The target is a cupin domain-containing protein from a Chitinophagaceae bacterium.

Target sequence: MRYLIVFACFSVTNLFAQSHVSLDTLIPKGAYENISLQPLNSDSNVTSIVIWIKEEVKPHLHATHSEHAYILEGSGRMLLDGKTIDVKAGDLIFMPQGIVHAVKVTSAVPMKVLSIQAPAFDGKDRIAVDVQW

Starting minibinder sequence: SPYKLLYYAAMKAKGEEPSEEDEKEIRRLLGANPGYPRLFAKYIKAYRQGDYEKAEKAYEEFREYIKENQ

Predicted starting complex, target first:
Amino acid sequence: MRYLIVFACFSVTNLFAQSHVSLDTLIPKGAYENISLQPLNSDSNVTSIVIWIKEEVKPHLHATHSEHAYILEGSGRMLLDGKTIDVKAGDLIFMPQGIVHAVKVTSAVPMKVLSIQAPAFDGKDRIAVDVQW
Amino acid sequence: SPYKLLYYAAMKAKGEEPSEEDEKEIRRLLGANPGYPRLFAKYIKAYRQGDYEKAEKAYEEFREYIKENQ
Repeated sequence: MRYLIVFACFSVTNLFAQSHVSLDTLIPKGAYENISLQPLNSDSNVTSIVIWIKEEVKPHLHATHSEHAYILEGSGRMLLDGKTIDVKAGDLIFMPQGIVHAVKVTSAVPMKVLSIQAPAFDGKDRIAVDVQW
Repeated sequence: SPYKLLYYAAMKAKGEEPSEEDEKEIRRLLGANPGYPRLFAKYIKAYRQGDYEKAEKAYEEFREYIKENQ
């Protein structure tokens, strides 16, 4: 699956995006295999996205973006800067630009994540890294 | 050779799309040493910010790191 194609679908939300979004009732729009992305809001300074993950996000980095991920539902293990940590709903994770990260979902339900990236993120700043963890 | 990462960093910094084969090589090379992804990203960020003096310094830092770690 080409992860870059998914991010291209939300690049035009910056003009009249809804300023208020209820995250607790937000669900994926349809069936998906591993990852579903729902763009929320974006301007030149910041982009917000909700992500549902059934199994994993493979190791990668963002060369020009910093990312906060707030876990809304589910749990997993994360690779973050060469270390592994256990994460669960209620956790906030900071992934600085250039820092390799990944996730393996351990919960029966998909991990639901609010991703906030700065500056504006169009899906292209994702650099895959082959690392075993 | 990990020195190819310098070429690939410049390619990505300019917004050029590597081939599928080159993307596979990039991710393999980046995974070979934990310092490679950080220095790769540092160059790209500086170049895209238009700070070409900083980008040149980042390029030389990355090149020196590769020399010292192979």

Every structure and binding effect described here is predicted by computation, and none has been measured.

## Trial 1

Binder R28 grazes target D130, while binder A32 and Q49 make no lasting contact. Is R28→K/A32→S/Q49→K worth pursuing?

No, it is predicted to bind worse, and the starting design remains the running best. K28 still grazes D130 and the other two stay out of the interface, so the contacts do not explain the loss.

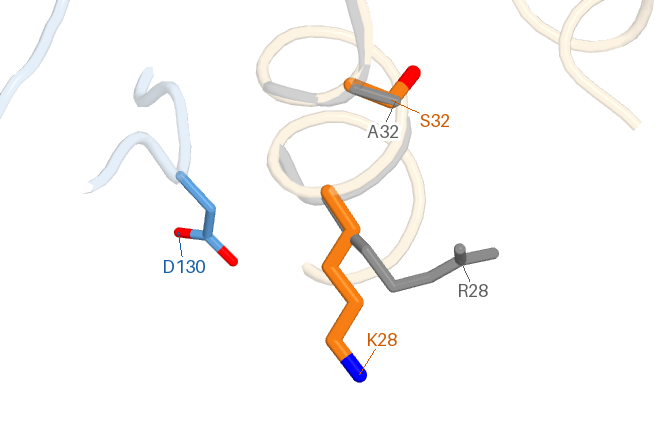
R28→K/A32→S near target D130, with old side chains gray, new ones orange and target residues blue. Only one of the repeated predictions is pictured each time, with dashes for its possible hydrogen bonds; some don't hold up in repeat predictions, and the text doesn't count them.

## Trial 2

Binder L30 rests against target V129 and binder I44 against target A63, while binder R38 and R48 brush target G98 and T64, respectively. Does L30→F/R38→Q/I44→M/R48→S compromise recognition?

Yes, predicted recognition suffers badly, and the variant cannot be placed reliably. Reshaping two hydrophobic contacts while removing two charges may spoil the fit.

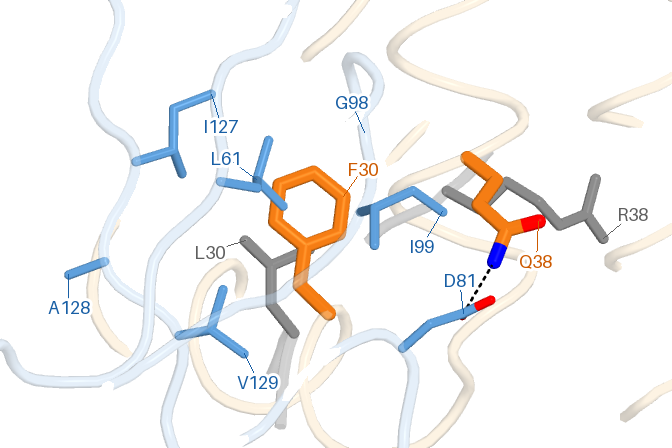
L30→F/R38→Q with target L61, D81, G98 and V129.

## Trial 3

Binder F40 lies against target I127, binder A41 meets target A63, and binder R28 skims target D130. Is R28→K/F40→K/A41→R positive, negative or null for affinity?

Strongly negative, the prediction says, with no dependable binding arrangement. Long, charged side chains probably make poor partners for nonpolar I127 and A63.

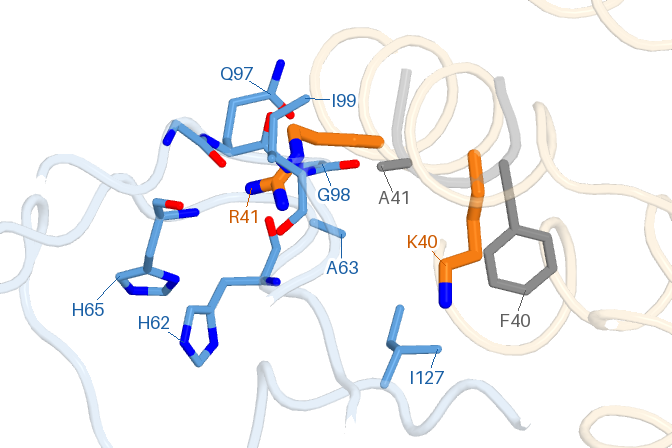
F40→K/A41→R overlaid on the earlier pose, near target A63, Q97 and I127.

## Trial 4

Binder R27 contacts target A128 through D130, making a salt bridge and a backbone hydrogen bond with D130. Binder L30 meets target V129, binder G31 grazes V129 and D130, and binder R48 brushes target T64. Does R27→E/L30→Q/G31→E/R48→F hurt or help?

It hurts predicted binding greatly, leaving the complex uncertain. The glutamates may repel D130, and glutamine is a less natural partner for valine than leucine is.

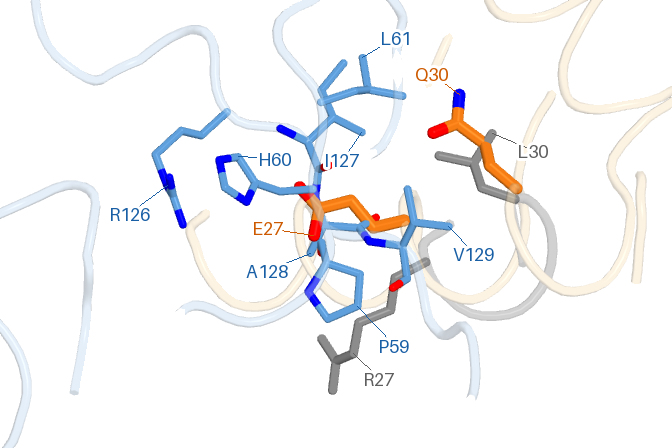
R27→E/L30→Q overlaid on the earlier pose, near target L61 and I127 through V129.

## Trial 5

Binder A41 sits against target A63, while binder R28 and R48 just reach target D130 and T64. Is R28→H/A41→I/R48→N a gain, a loss or a wash?

A large predicted loss, with no trustworthy placement. Branched isoleucine may not fit where alanine does, although losing the arginines could also matter.

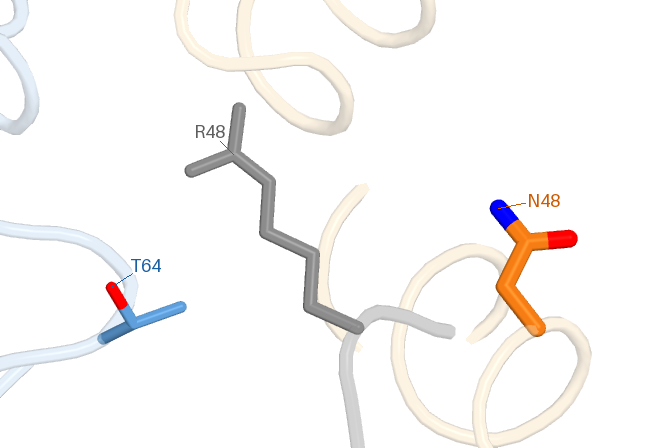
R48→N overlaid on the earlier pose, beside target T64.

## Trial 6

Binder R27, L30 and I44 have partners in target D130, V129 and A63, respectively. Is R27→M/L30→F/I44→Q worth taking further?

No, it is expected to bind far worse, and its position is unresolved. It shares L30→F and the loss of I44 with trial 2, which casts suspicion on both without separating them.

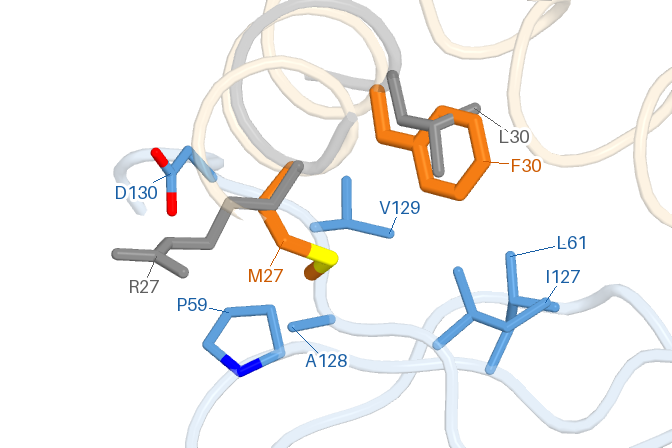
R27→M/L30→F overlaid on the earlier pose, near target L61, V129 and D130.

## Trial 7

Binder K45 lies along target T64 and Q97, binder L30 meets target V129, and binder R28 grazes target D130. Does R28→H/L30→F/K45→R compromise recognition?

Yes, severely in the prediction, though this time the contacts can be read. H28 still grazes D130, F30 reaches target L61 and I127 as well as V129, and R45 keeps only Q97. Binder P37 shifts from target V100 to L61, and binder I44 loses target A63. The larger ring may gain its contacts by displacing the binder's third helix.

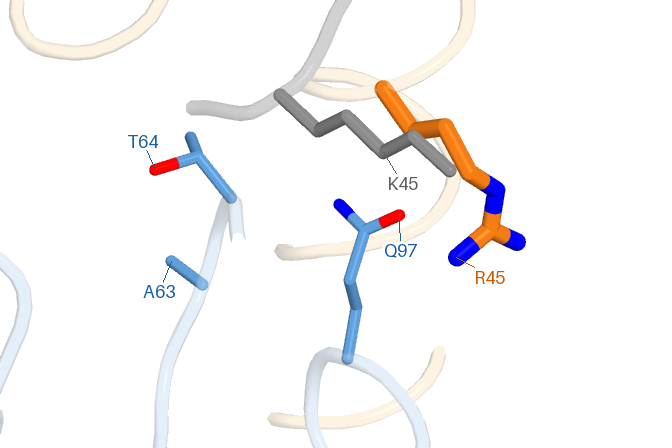
K45→R with target A63, T64 and Q97.

## Trial 8

Binder K12, R27 and A41 engage target I127, A128 through D130, and A63, respectively, while binder R38 skims target G98. How does K12→R/R27→N/R38→K/A41→G rate for affinity: positive, negative or null?

Very negative, by computation, and no convincing complex emerges. Glycine removes the methyl group facing A63, and both glycine and asparagine may weaken their helices.

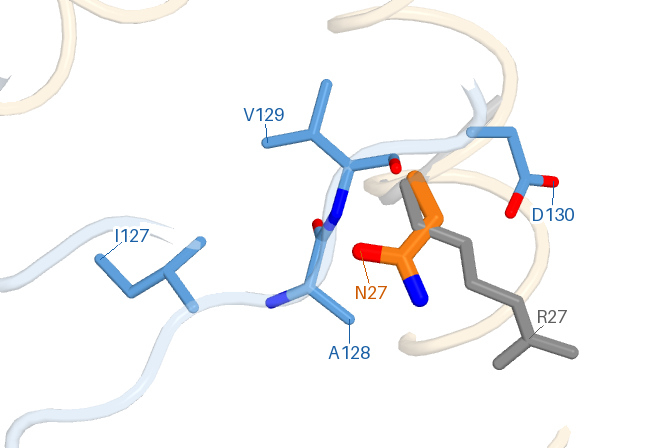
R27→N overlaid on the earlier pose, beside target I127 through D130.

## Trial 9

Binder R27 forms its salt bridge with target D130, which binder R28 and G31 only brush. G31 also grazes target V129, and binder Y3 has no regular partner. Does Y3→F/R27→S/R28→K/G31→A hurt or help?

It helps predicted binding, and all four mutations enter the running best. S27 gives up the salt bridge but keeps the backbone hydrogen bond to D130 and contact with target A128 and V129. K28 now settles against D130, and A31 against target D130 and V131. F3 stays out of the interface, while binder K45 loses target T64.

Small side chains may let the second helix nestle closer to this target loop, although no mutation can be credited alone. The salt bridge appears dispensable.

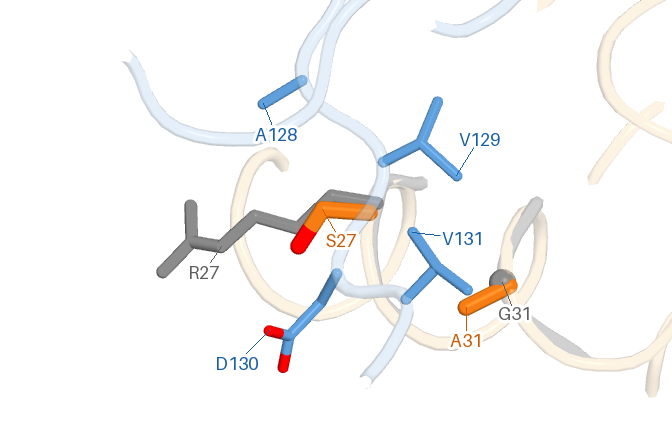
R27→S/G31→A with target A128 through V131.

## Trial 10

In the new running best, binder L30 and P37 share target V129, and P37 also meets target V100. Binder A41 lightly touches target L61, A63, Q97 and G98, and binder K42 grazes Q97. Is L30→H/P37→Y/A41→L/K42→L a gain, a loss or a wash?

A heavy computed loss, with no settled binding position. Tyrosine and leucine may crowd the third helix's contact face, while histidine brings polarity to V129.

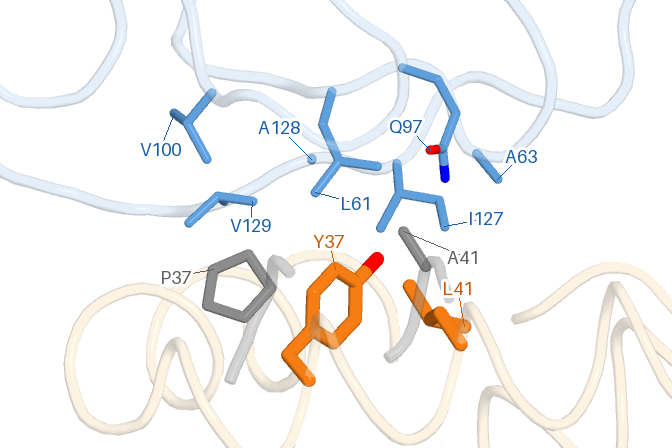
P37→Y/A41→L overlaid on the earlier pose, near target L61, A63, V100 and V129.

## Trial 11

Binder A31 fits against target D130 and V131, binder I44 meets target A63, and binder R48 now rests on target T64. Is A31→T/I44→V/R48→E worth pursuing?

No, modelled binding is far weaker, and the new contacts are uncertain. Threonine may crowd the loop, valine may fall short of A63, or the charge reversal may be costly.

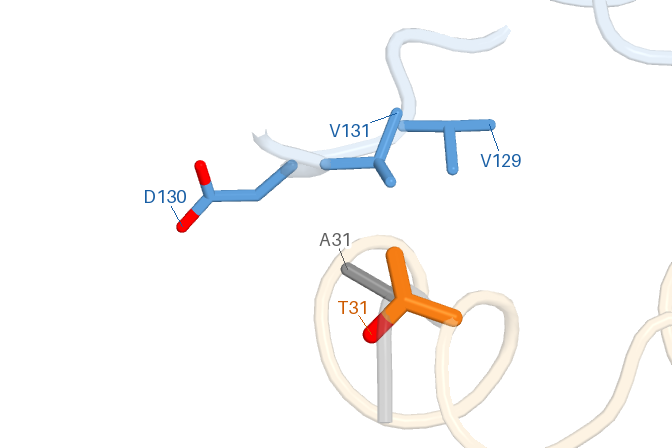
A31→T with target V129, D130 and V131.

## Trial 12

Binder K45 leans on target Q97, while binder A10 and E25 make no persistent contact. Does A10→D/E25→D/K45→A compromise recognition?

No, predicted recognition improves, and all three mutations join the running best. Neither aspartate engages the target, A45 only skims target A63, T64 and Q97, and binder P37 loses target V129. These contacts do not explain the gain. Shedding a flexible lysine or making the binder more negative might contribute.

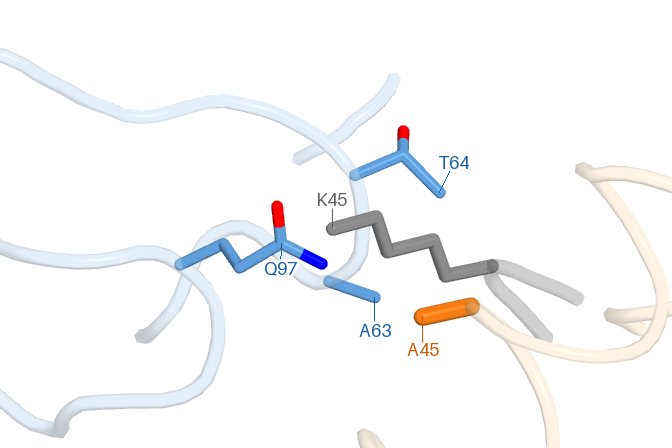
K45→A with target A63, T64 and Q97.

## Trial 13

Binder K12 contacts target I127 and binder R48 contacts target T64, while binder E64 has no steady partner. Is K12→Y/R48→K/E64→N positive, negative or null for affinity?

Null, most likely: the prediction is about the same, so the running best stands. Y12 keeps I127, K48 touches T64 more faintly, and binder N64 stays uninvolved. A tyrosine ring can plausibly replace lysine's hydrocarbon stem against isoleucine.

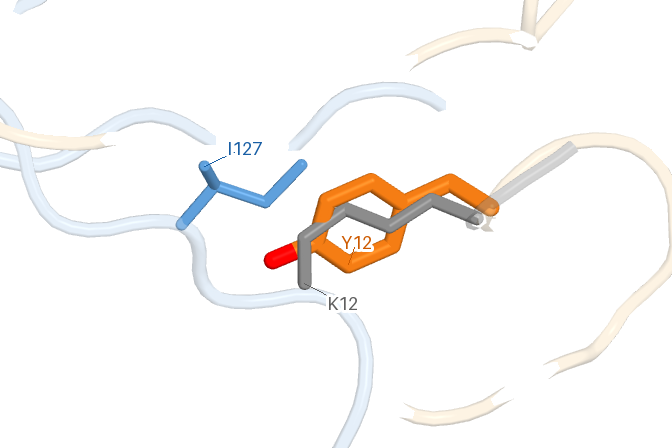
K12→Y beside target I127.

## Trial 14

Binder L30, F40 and R48 meet target V129, I127 and T64, respectively, and binder A31 meets target D130 and V131. Does L30→K/A31→L/F40→Q/R48→Q hurt or help?

It hurts badly in the prediction, which finds no reliable fit. Polar replacements probably deprive V129 and I127 of hydrophobic cover, and leucine may be too large at binder position 31.

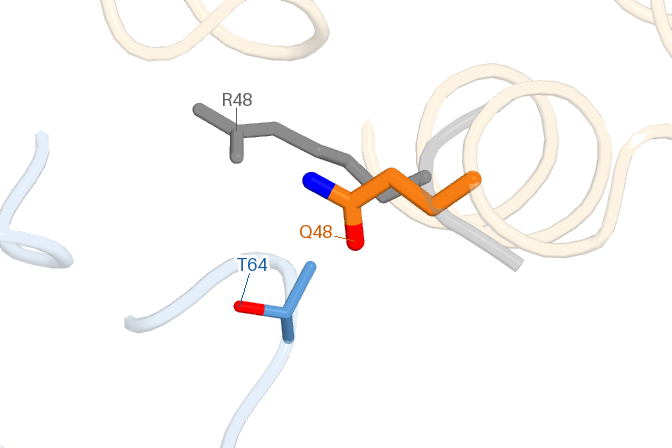
R48→Q overlaid on the earlier pose, beside target T64.

## Trial 15

Binder S27 and A31 line target A128 through V131, while binder A45 brushes target A63, T64 and Q97. Is S27→M/A31→K/A45→L a gain, a loss or a wash?

A steep predicted loss, with the binder's placement in doubt. All three side chains grow. Binder positions 27 and 45 accommodate long residues in the starting design, so crowding at 31 is a reasonable guess.

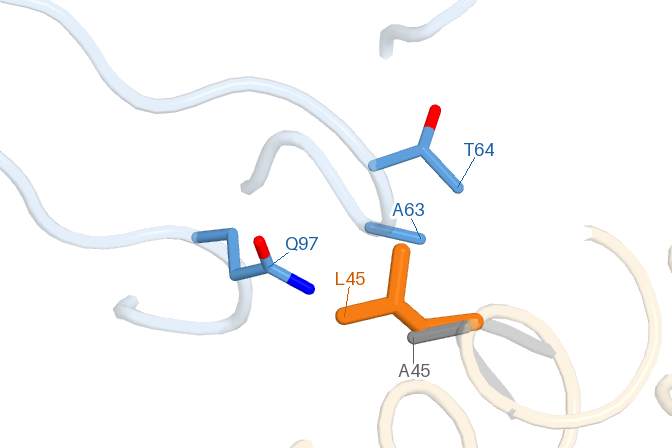
A45→L overlaid on the earlier pose, near target A63, T64 and Q97.

## Trial 16

Binder K12 and F40 share target I127, while binder S27 and L30 share target V129, with S27 also engaging target A128 and D130. Is K12→Y/S27→A/L30→M/F40→Y worth taking further?

No, it is predicted to bind far worse, with no clear docking position. Since K12→Y is tolerated in trial 13, suspicion falls on the other three, modest as they look.

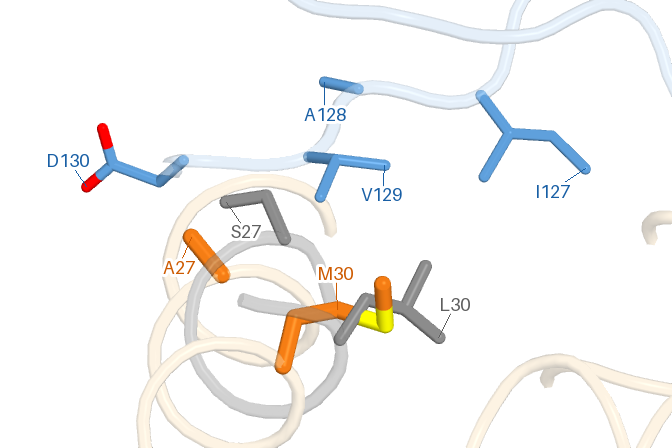
S27→A/L30→M overlaid on the earlier pose, beside target I127 through D130.

## What the target wants

The best design overall comes from trial 12. It carries Y3→F/A10→D/E25→D/R27→S/R28→K/G31→A/K45→A and is predicted to bind far better than the start.

Final sequence: SPFKLLYYADMKAKGEEPSEEDEKDISKLLAANPGYPRLFAKYIAAYRQGDYEKAEKAYEEFREYIKENQ

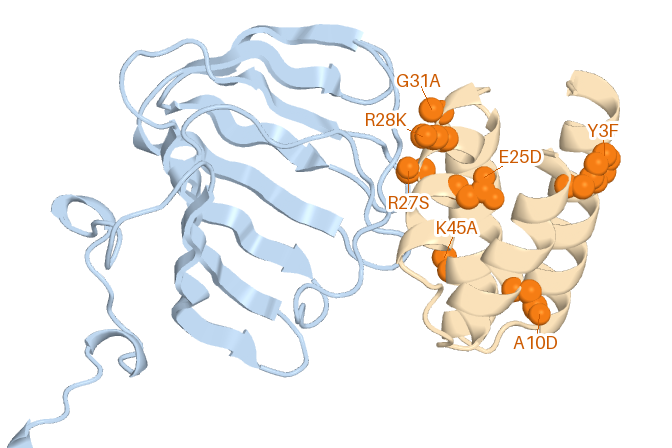
The final complex, with the target pale blue, the binder pale orange and side chains that differ from the start as orange spheres.

Every trial combines mutations, so preferences at single positions are inferences. Along the target loop from I127 to V131, the predictions favor hydrophobic cover and a close fit: binder F40 on I127, L30 on V129, and a small A31 against D130 and V131. Serine suffices at binder position 27, whose backbone hydrogen bonds to D130, and either lysine or tyrosine at binder position 12 can meet I127.

On the binder's third helix, they favor P37 against target V100, small A41 and hydrophobic I44 against target A63, and a short side chain at 45. They also favor keeping binder R38, which forms a salt bridge with target D81 in the final design, and a positive residue at binder position 48, beside target T64.

The predictions argue against polar replacements at binder positions 30 and 40, and against anything larger than alanine at 31 or 41. Even hydrophobic swaps deserve caution, since every variant that alters L30, F40, A41 or I44 is predicted to bind far worse.